# Designing a nanobody against GemA

A phenylalanine juts from a helix of the regulatory protein GemA, from Chloroflexota, at a site rich in arginines. This is where our nanobody is modelled to sit.

Target sequence: MQNTPIQKEIAEQDYQAGFTRVMWFAKQARRRGWKLSDRQLVHEIIQRERAARIREKSSLPMIGAEVRSAAWNHGQADALRTLLRAQRENTKKGL

Starting nanobody: QVQLVESGGGLVQPGRSLRLSCAASGYSIIMNTMAWYRQAPGKQRELVASIDPFGSANYADSVKGRFTISRDNGKNTVYLQMNSLKPEDTAVYYCNVKDFGYWGQGTQVTVSS

This is the structural model for those sequences.
């Protein structure tokens, strides 16, 4: 079942915003010498995926700065996975 | 379901202190900037204080030096310590996740003789 062109555009914007927010968080944390542990990252991924499932079942609007869509939460989860992957790779290198 | 629950409001005399709490459930706040807003009768809601994920805080000029925002990510909770309260601080205080549309129902603070 396909979304309308406007709904697809809004979902893509939400996804990118969610992803970008996590990357911003990671950048700021690095500047301060701080990061989430692997366990914390896994926990945050699970919470975002769960939130996305709840939103997919909701009749609430999928857009707006005041309401976070399933796409926003998927974007956050994907960014967290990117961080987790990079973090595990650094551990193998002793970094 | 995401919920924000504010508590700690009440009726106090000028010069006294209150500590507000905002407990979040259904979503982790660890990566979010959290904020307190207030709305007095007949006025627009205004930002009082915000705190980023790393503890860096900003304050409205009207409360700077009197109010302190803090967070306890382990309890998924944000606080507002309000010292030297003035009648002008009378309002309903709302907790907010800056990047989300999640608001609580608010807690009333009344500062009056």
């Amino acid at each position: 079942m396909q979304n309308t062109p406007i709904q697809k555009e809004i979902a893509e914007q939400d996804y990118q915003a969610g992803f970008t927010r996590v990357m911003w968080f990671a950048k700021q944390a690095r500047r301060r010498g701080w990061k989430l542990s692997d366990r914390q990252l896994v926990h945050e991924i699970i919470q975002r995926e769960r939130a996305a499932r709840i939103r997919e079942k909701s009749s609430l609007p999928m857009i707006g700065a005041e309401v976070r869509s399933a796409a926003w939460n998927h974007g956050q989860a994907d960014a967290l996975r990117t961080l987790l992957r990079a973090q595990r790779e650094n551990t193998k290198k002793g970094l | 379901q995401v919920q924000l629950v504010e508590s700690g409001g009440g009726l106090v005399q000028p010069g006294r202190s209150l500590r507000l709490s905002c407990a979040a459930s259904g979503y982790s706040i660890i990566m979010n900037t959290m904020a307190w807003y207030r709305q007095a009768p007949g006025k627009q809601r205004e930002l009082v204080a915000s705190i980023d994920p790393f503890g860096s805080a900003n304050y409205a000029d009207s409360v700077k030096g009197r109010f302190t925002i803090s967070r306890d990510n382990g309890k998924n909770t944000v606080y507002l310590q309000m010292n030297s309260l003035k009648p002008e601080d009378t309002a309903v205080y709302y907790c907010n996740v800056k990047d989300f549309g999640y608001w609580g129902q608010g807690t009333q603070v009344t500062v009056s003789s």

Nothing here is measured: the structures are computed, and each verdict on binding is a prediction drawn from them. Numbering runs sequentially along each chain, not by an antibody scheme. Each design makes one swap in the parent, the best binder so far.

## CDR1 and CDR3 near the arginines

Binder N32, in CDR1, only grazes target R48. N32D: keep or toss?

Result: Either; predicted binding is about the same, and the parent stays. D32 forms a salt bridge with target R68, but binder Y27 loses its hydrogen bond to target R48 and binder I30 leaves target L36. Gain and losses may cancel.

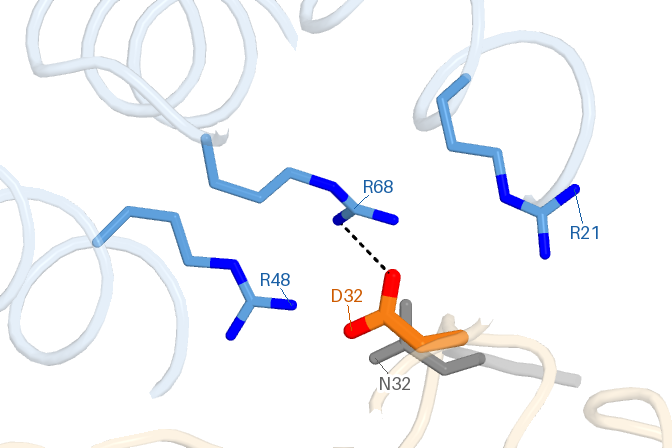
N32D near target R21, R48 and R68, with the old side chain gray, the new one orange and target residues blue. The close-ups each come from a single predicted structure, whose polar contacts are dashed; the discussion ignores those that don't recur across predictions.

Binder G101, in CDR3, shares a backbone hydrogen bond with target E66. Does G101L improve binding?

Result: No, it is predicted to be roughly neutral, so the parent stays. Leucine skims target G64, A65 and V67, while the backbone bond and binder Y27's bond to target R48 disappear. Neither bond seems essential.

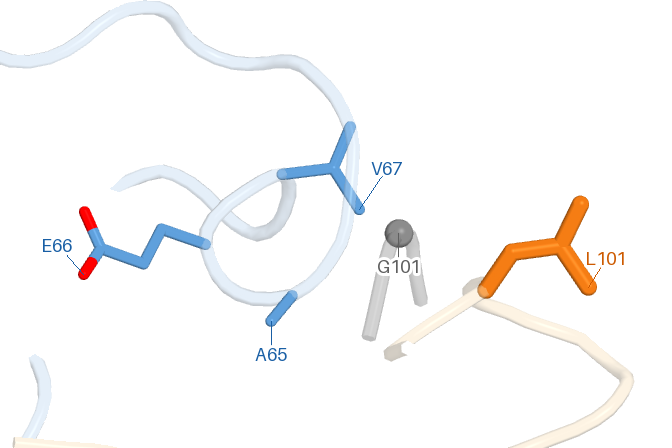
G101L beside target A65, E66 and V67.

Binder D99, also in CDR3, makes a salt bridge with target R21 and a backbone hydrogen bond to target R68. What verdict describes the effect of D99V?

Result: Decline, by prediction. The variant has no reliable pose. Valine cannot pair with an arginine, which probably costs the loop an anchor.

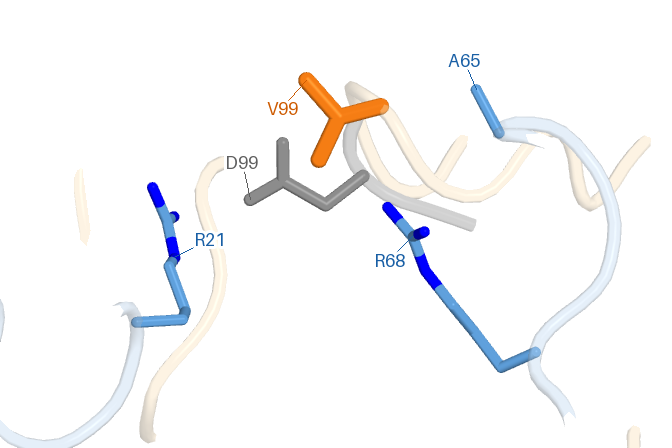
D99V laid onto the parent's pose, with target R21, A65 and R68.

## The patch around target F25

Binder F54, in CDR2, rests against target F25, Q28, A29 and R32. Is F54Y affinity-enhancing, affinity-reducing or neutral?

Result: Affinity-reducing, as modelled. Tyrosine keeps those neighbors, adds target W34 and hydrogen-bonds to the backbone of target F25. These contacts do not explain the loss, though shielding a hydroxyl from water may cost more than the bond repays.

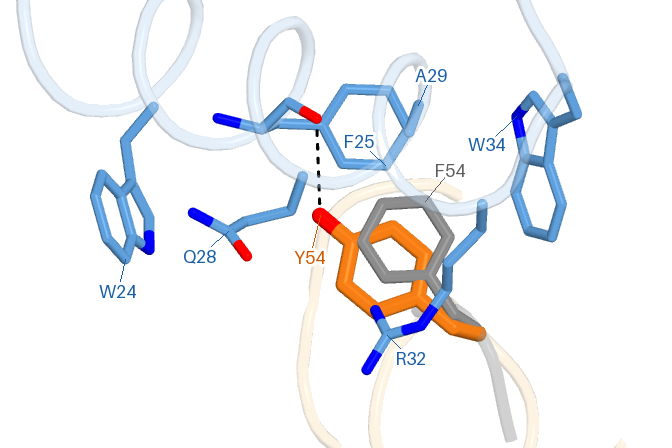
F54Y among target W24, F25, Q28, A29, R32 and W34.

Binder M31, in CDR1, nestles against target V22, F25 and L80. Would M31E be a step backward?

Result: Yes, a long one; predicted binding is far worse, and no dependable pose emerges. All three neighbors are hydrophobic, so they probably make a poor home for a carboxylate.

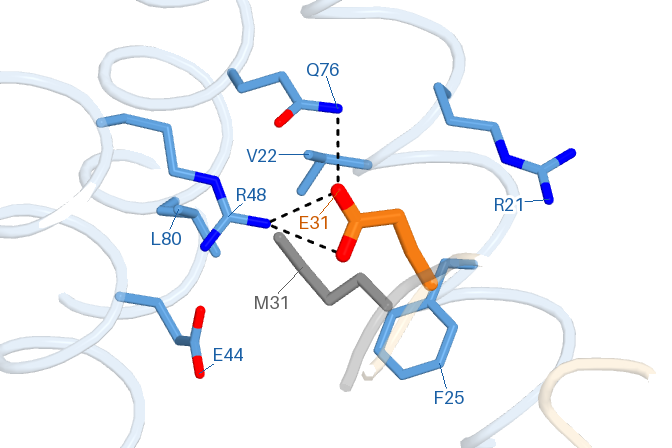
M31E with target R21, V22, F25, E44, R48 and L80.

Binder F54's ring lies between target F25 and R32. Is F54E likely to harm binding?

Result: Yes, the predicted harm is large, and the model cannot place the binder with confidence. Glutamate could in principle pair with the arginine, but that apparently cannot replace the ring's packing.

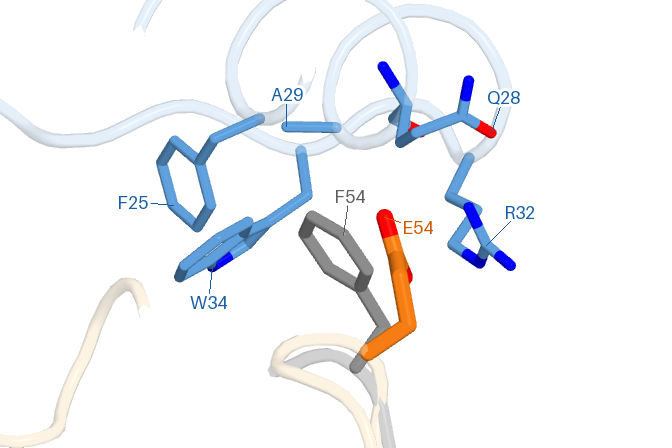
F54E laid onto the parent's pose, with target F25, Q28, A29, R32 and W34.

## CDR1 and CDR2 along the helices

Binder S28, in CDR1, hydrogen-bonds to target E44. S28T: keep or toss?

Result: Keep; predicted binding improves, and this design becomes the parent. Threonine only brushes target H43 and E44, while binder K98 gains a salt bridge with target E66. The local contacts do not explain the gain; the branched side chain may shift how the binder sits.

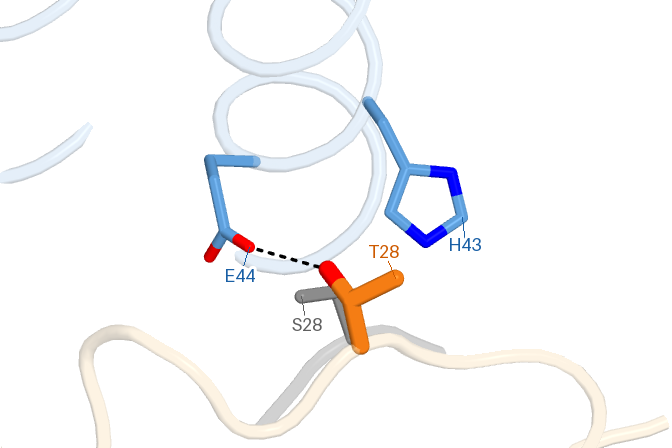
S28T beside target H43 and E44, with the old binder laid onto the new pose.

In this parent, binder M31 touches target L36 and E44 as well as V22, F25 and L80. Does M31Y improve binding?

Result: No, predicted binding is far worse, with no trustworthy pose. A rigid, hydroxyl-tipped ring probably fits badly where slender methionine can bend.

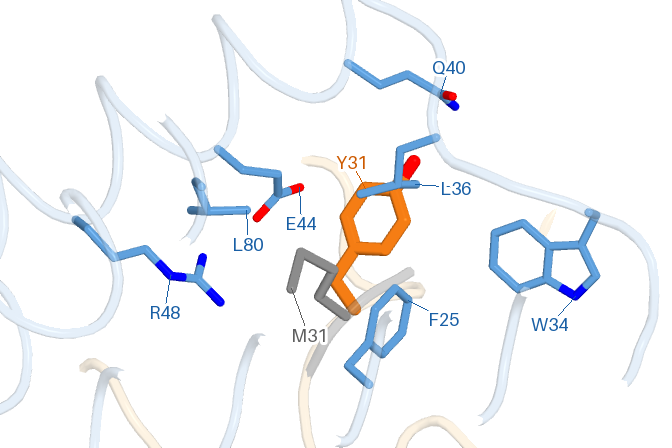
M31Y laid onto the parent's pose, with target F25, W34, L36, E44 and L80.

Binder M31 thus lies among four hydrophobic target residues and one acid. What does M31E do now that the parent carries T28?

Result: Decline, and a steep one in the prediction. Again the pose is uncertain. Burying a charge is the likely problem, and target E44 may add repulsion.

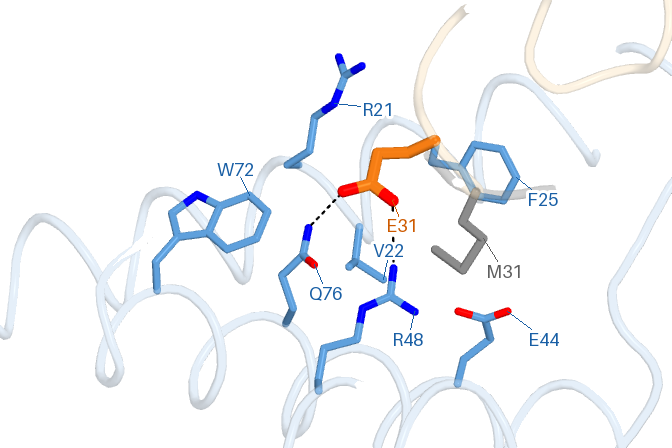
M31E with target R21, V22, F25, E44, R48 and W72.

Binder F54 now leans on target W24 along with F25, Q28, A29 and R32. Would you class F54N as raising affinity, lowering it or leaving it alone?

Result: Lowering it sharply, by prediction, with no settled pose. Asparagine is uncharged but small and polar, and probably leaves this broad surface uncovered.

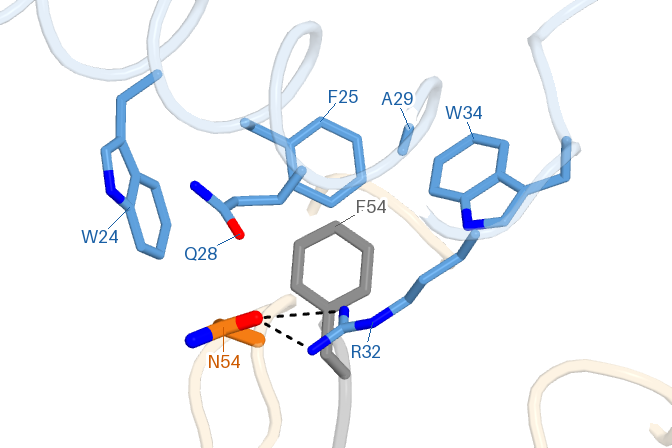
F54N among target W24, F25, Q28, A29, R32 and W34.

Binder T28 makes only light contact with target H43 and E44. Would T28E set the binder back?

Result: Yes, predicted binding is far worse. Glutamate merely grazes target Q40 and E44, and two neighboring acids probably repel. Even a lightly touching position can be sensitive to charge.

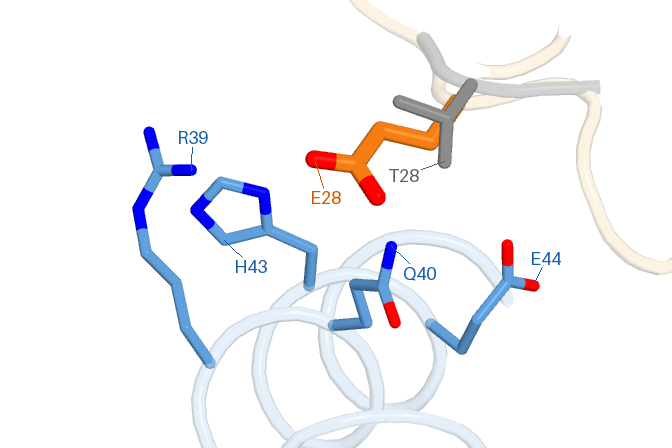
T28E near target R39, Q40, H43 and E44.

Binder F54 still covers the target patch from W24 to R32. Is F54E likely to be harmful in the T28 parent?

Result: Yes, the expected loss is large, and the binder finds no convincing placement. Together with the asparagine and tyrosine designs, this suggests the patch favors a wholly nonpolar ring.

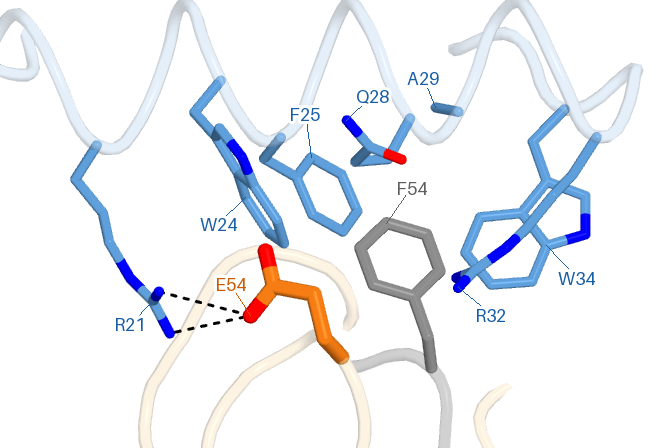
F54E with target W24, F25, Q28, A29, R32 and W34.

Binder Y27, in CDR1, lies against target Q47 and hydrogen-bonds to target R48. Y27W: keep or toss?

Result: Keep; predicted binding improves greatly, making this the new parent. Tryptophan stays against target Q47 but gives up the bond to R48. Binder T28, M31 and F100 gain backbone hydrogen bonds to target Q47, R21 and E66 respectively, while binder K98 loses its packing and salt bridge with target E66. The larger ring may reseat the loops more favorably.

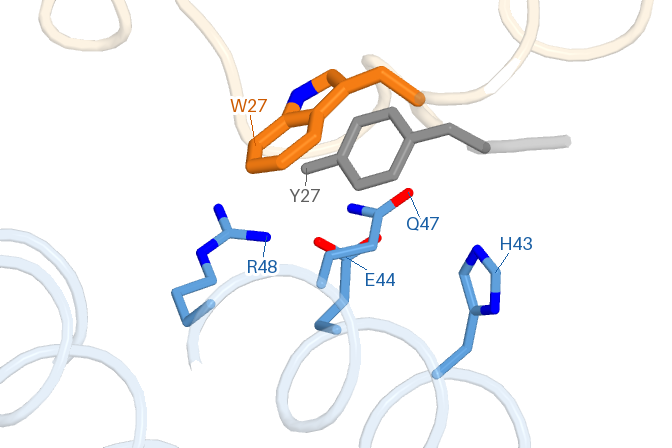
Y27W beside target H43, E44, Q47 and R48.

Binder N32 still just skims target R48. Does N32D improve binding in the parent carrying W27 and T28?

Result: Yes, as predicted, and it is carried forward. D32 forms a salt bridge with target R48, although binder F100 loses its backbone bond with target E66. In the starting design, this swap was neutral and reached target R68 instead. Perhaps replacing binder Y27 has freed R48 for a new partner.

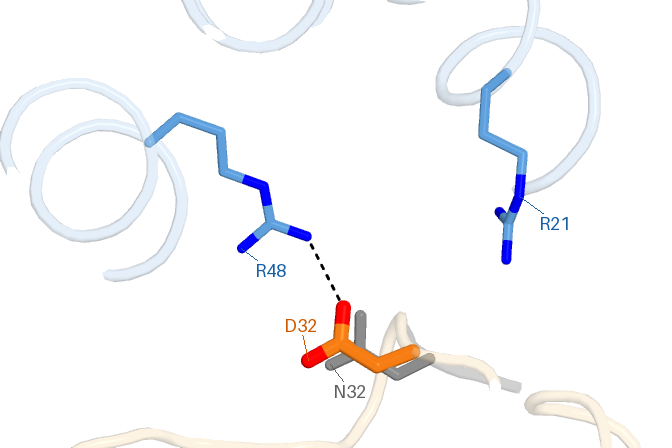
N32D with target R21 and R48.

## The margins of CDR2 and CDR3

Binder D52, in CDR2, has only a glancing contact with target W24. What verdict sums up the effect of D52N?

Result: None, to judge by predicted binding, so the parent stays. Asparagine touches target W24 just as lightly, and binder P53 slips off that ring. The charge here seems to matter little.

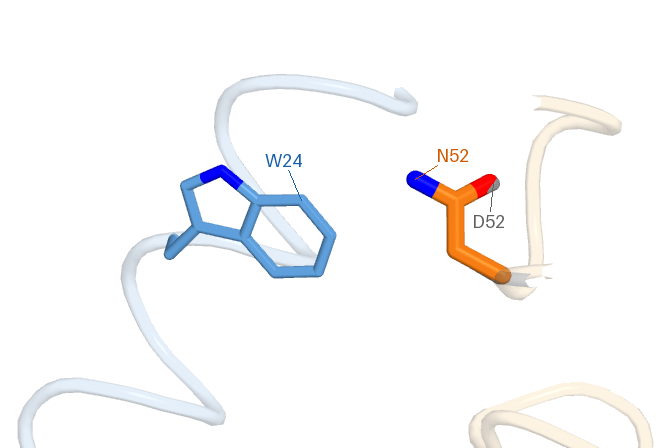
D52N beside target W24.

Binder N96, in CDR3, scarcely reaches target A65. Does N96F enhance affinity, reduce it or leave it unchanged?

Result: It reduces predicted affinity. Phenylalanine presses on target E66, binder W27 meets target R48, and binder F100 gains a backbone bond to target R55. Binder D99 picks up a salt bridge with target R21 but loses its backbone bonds with target E66 and R68 and its packing on R68. The bulky ring probably pushes CDR3 away from that target loop.

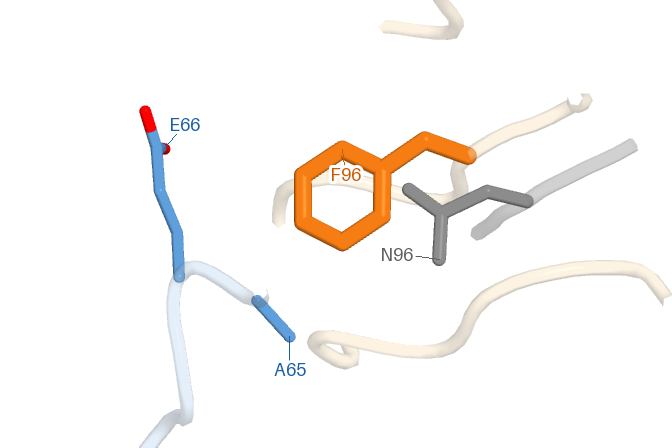
N96F beside target A65 and E66.

## The whole interface

The best design combines Y27W, S28T and N32D. It has a confidently modelled interface and is predicted to bind far better than the start.

Final nanobody: QVQLVESGGGLVQPGRSLRLSCAASGWTIIMDTMAWYRQAPGKQRELVASIDPFGSANYADSVKGRFTISRDNGKNTVYLQMNSLKPEDTAVYYCNVKDFGYWGQGTQVTVSS

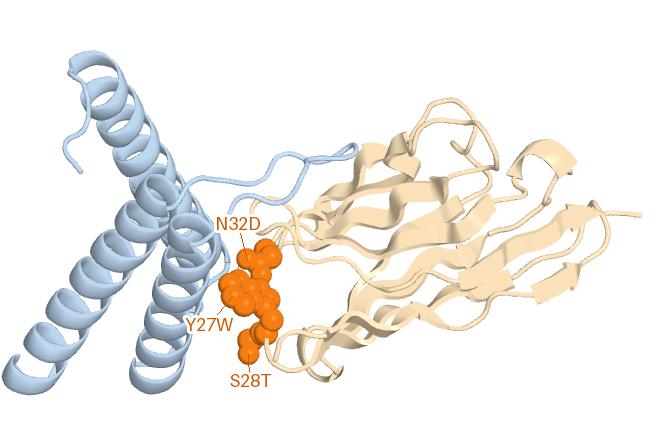
The final complex, with the target pale blue, the binder pale orange and the side chains that differ from the start as orange spheres.

The predictions favor two hydrophobic anchors around target F25: a flexible methionine at binder position 31, reaching target V22, L36 and L80, and a phenylalanine at binder position 54, spanning target W24 to W34. Nearby, they favor tryptophan at binder 27 against target Q47, and a small, uncharged threonine at binder 28, which finally hydrogen-bonds to target H43.

Acids are favored where they meet arginines: binder D32 with target R48, given W27 and T28, and binder D99 with target R68, where backbone bonds also hold the target's loop. Binder positions 52 and 101 each tolerate the one swap tried.

The predictions argue against glutamate or tyrosine at either anchor, asparagine at binder 54, an acid at 28, valine at 99 and a bulky ring at 96.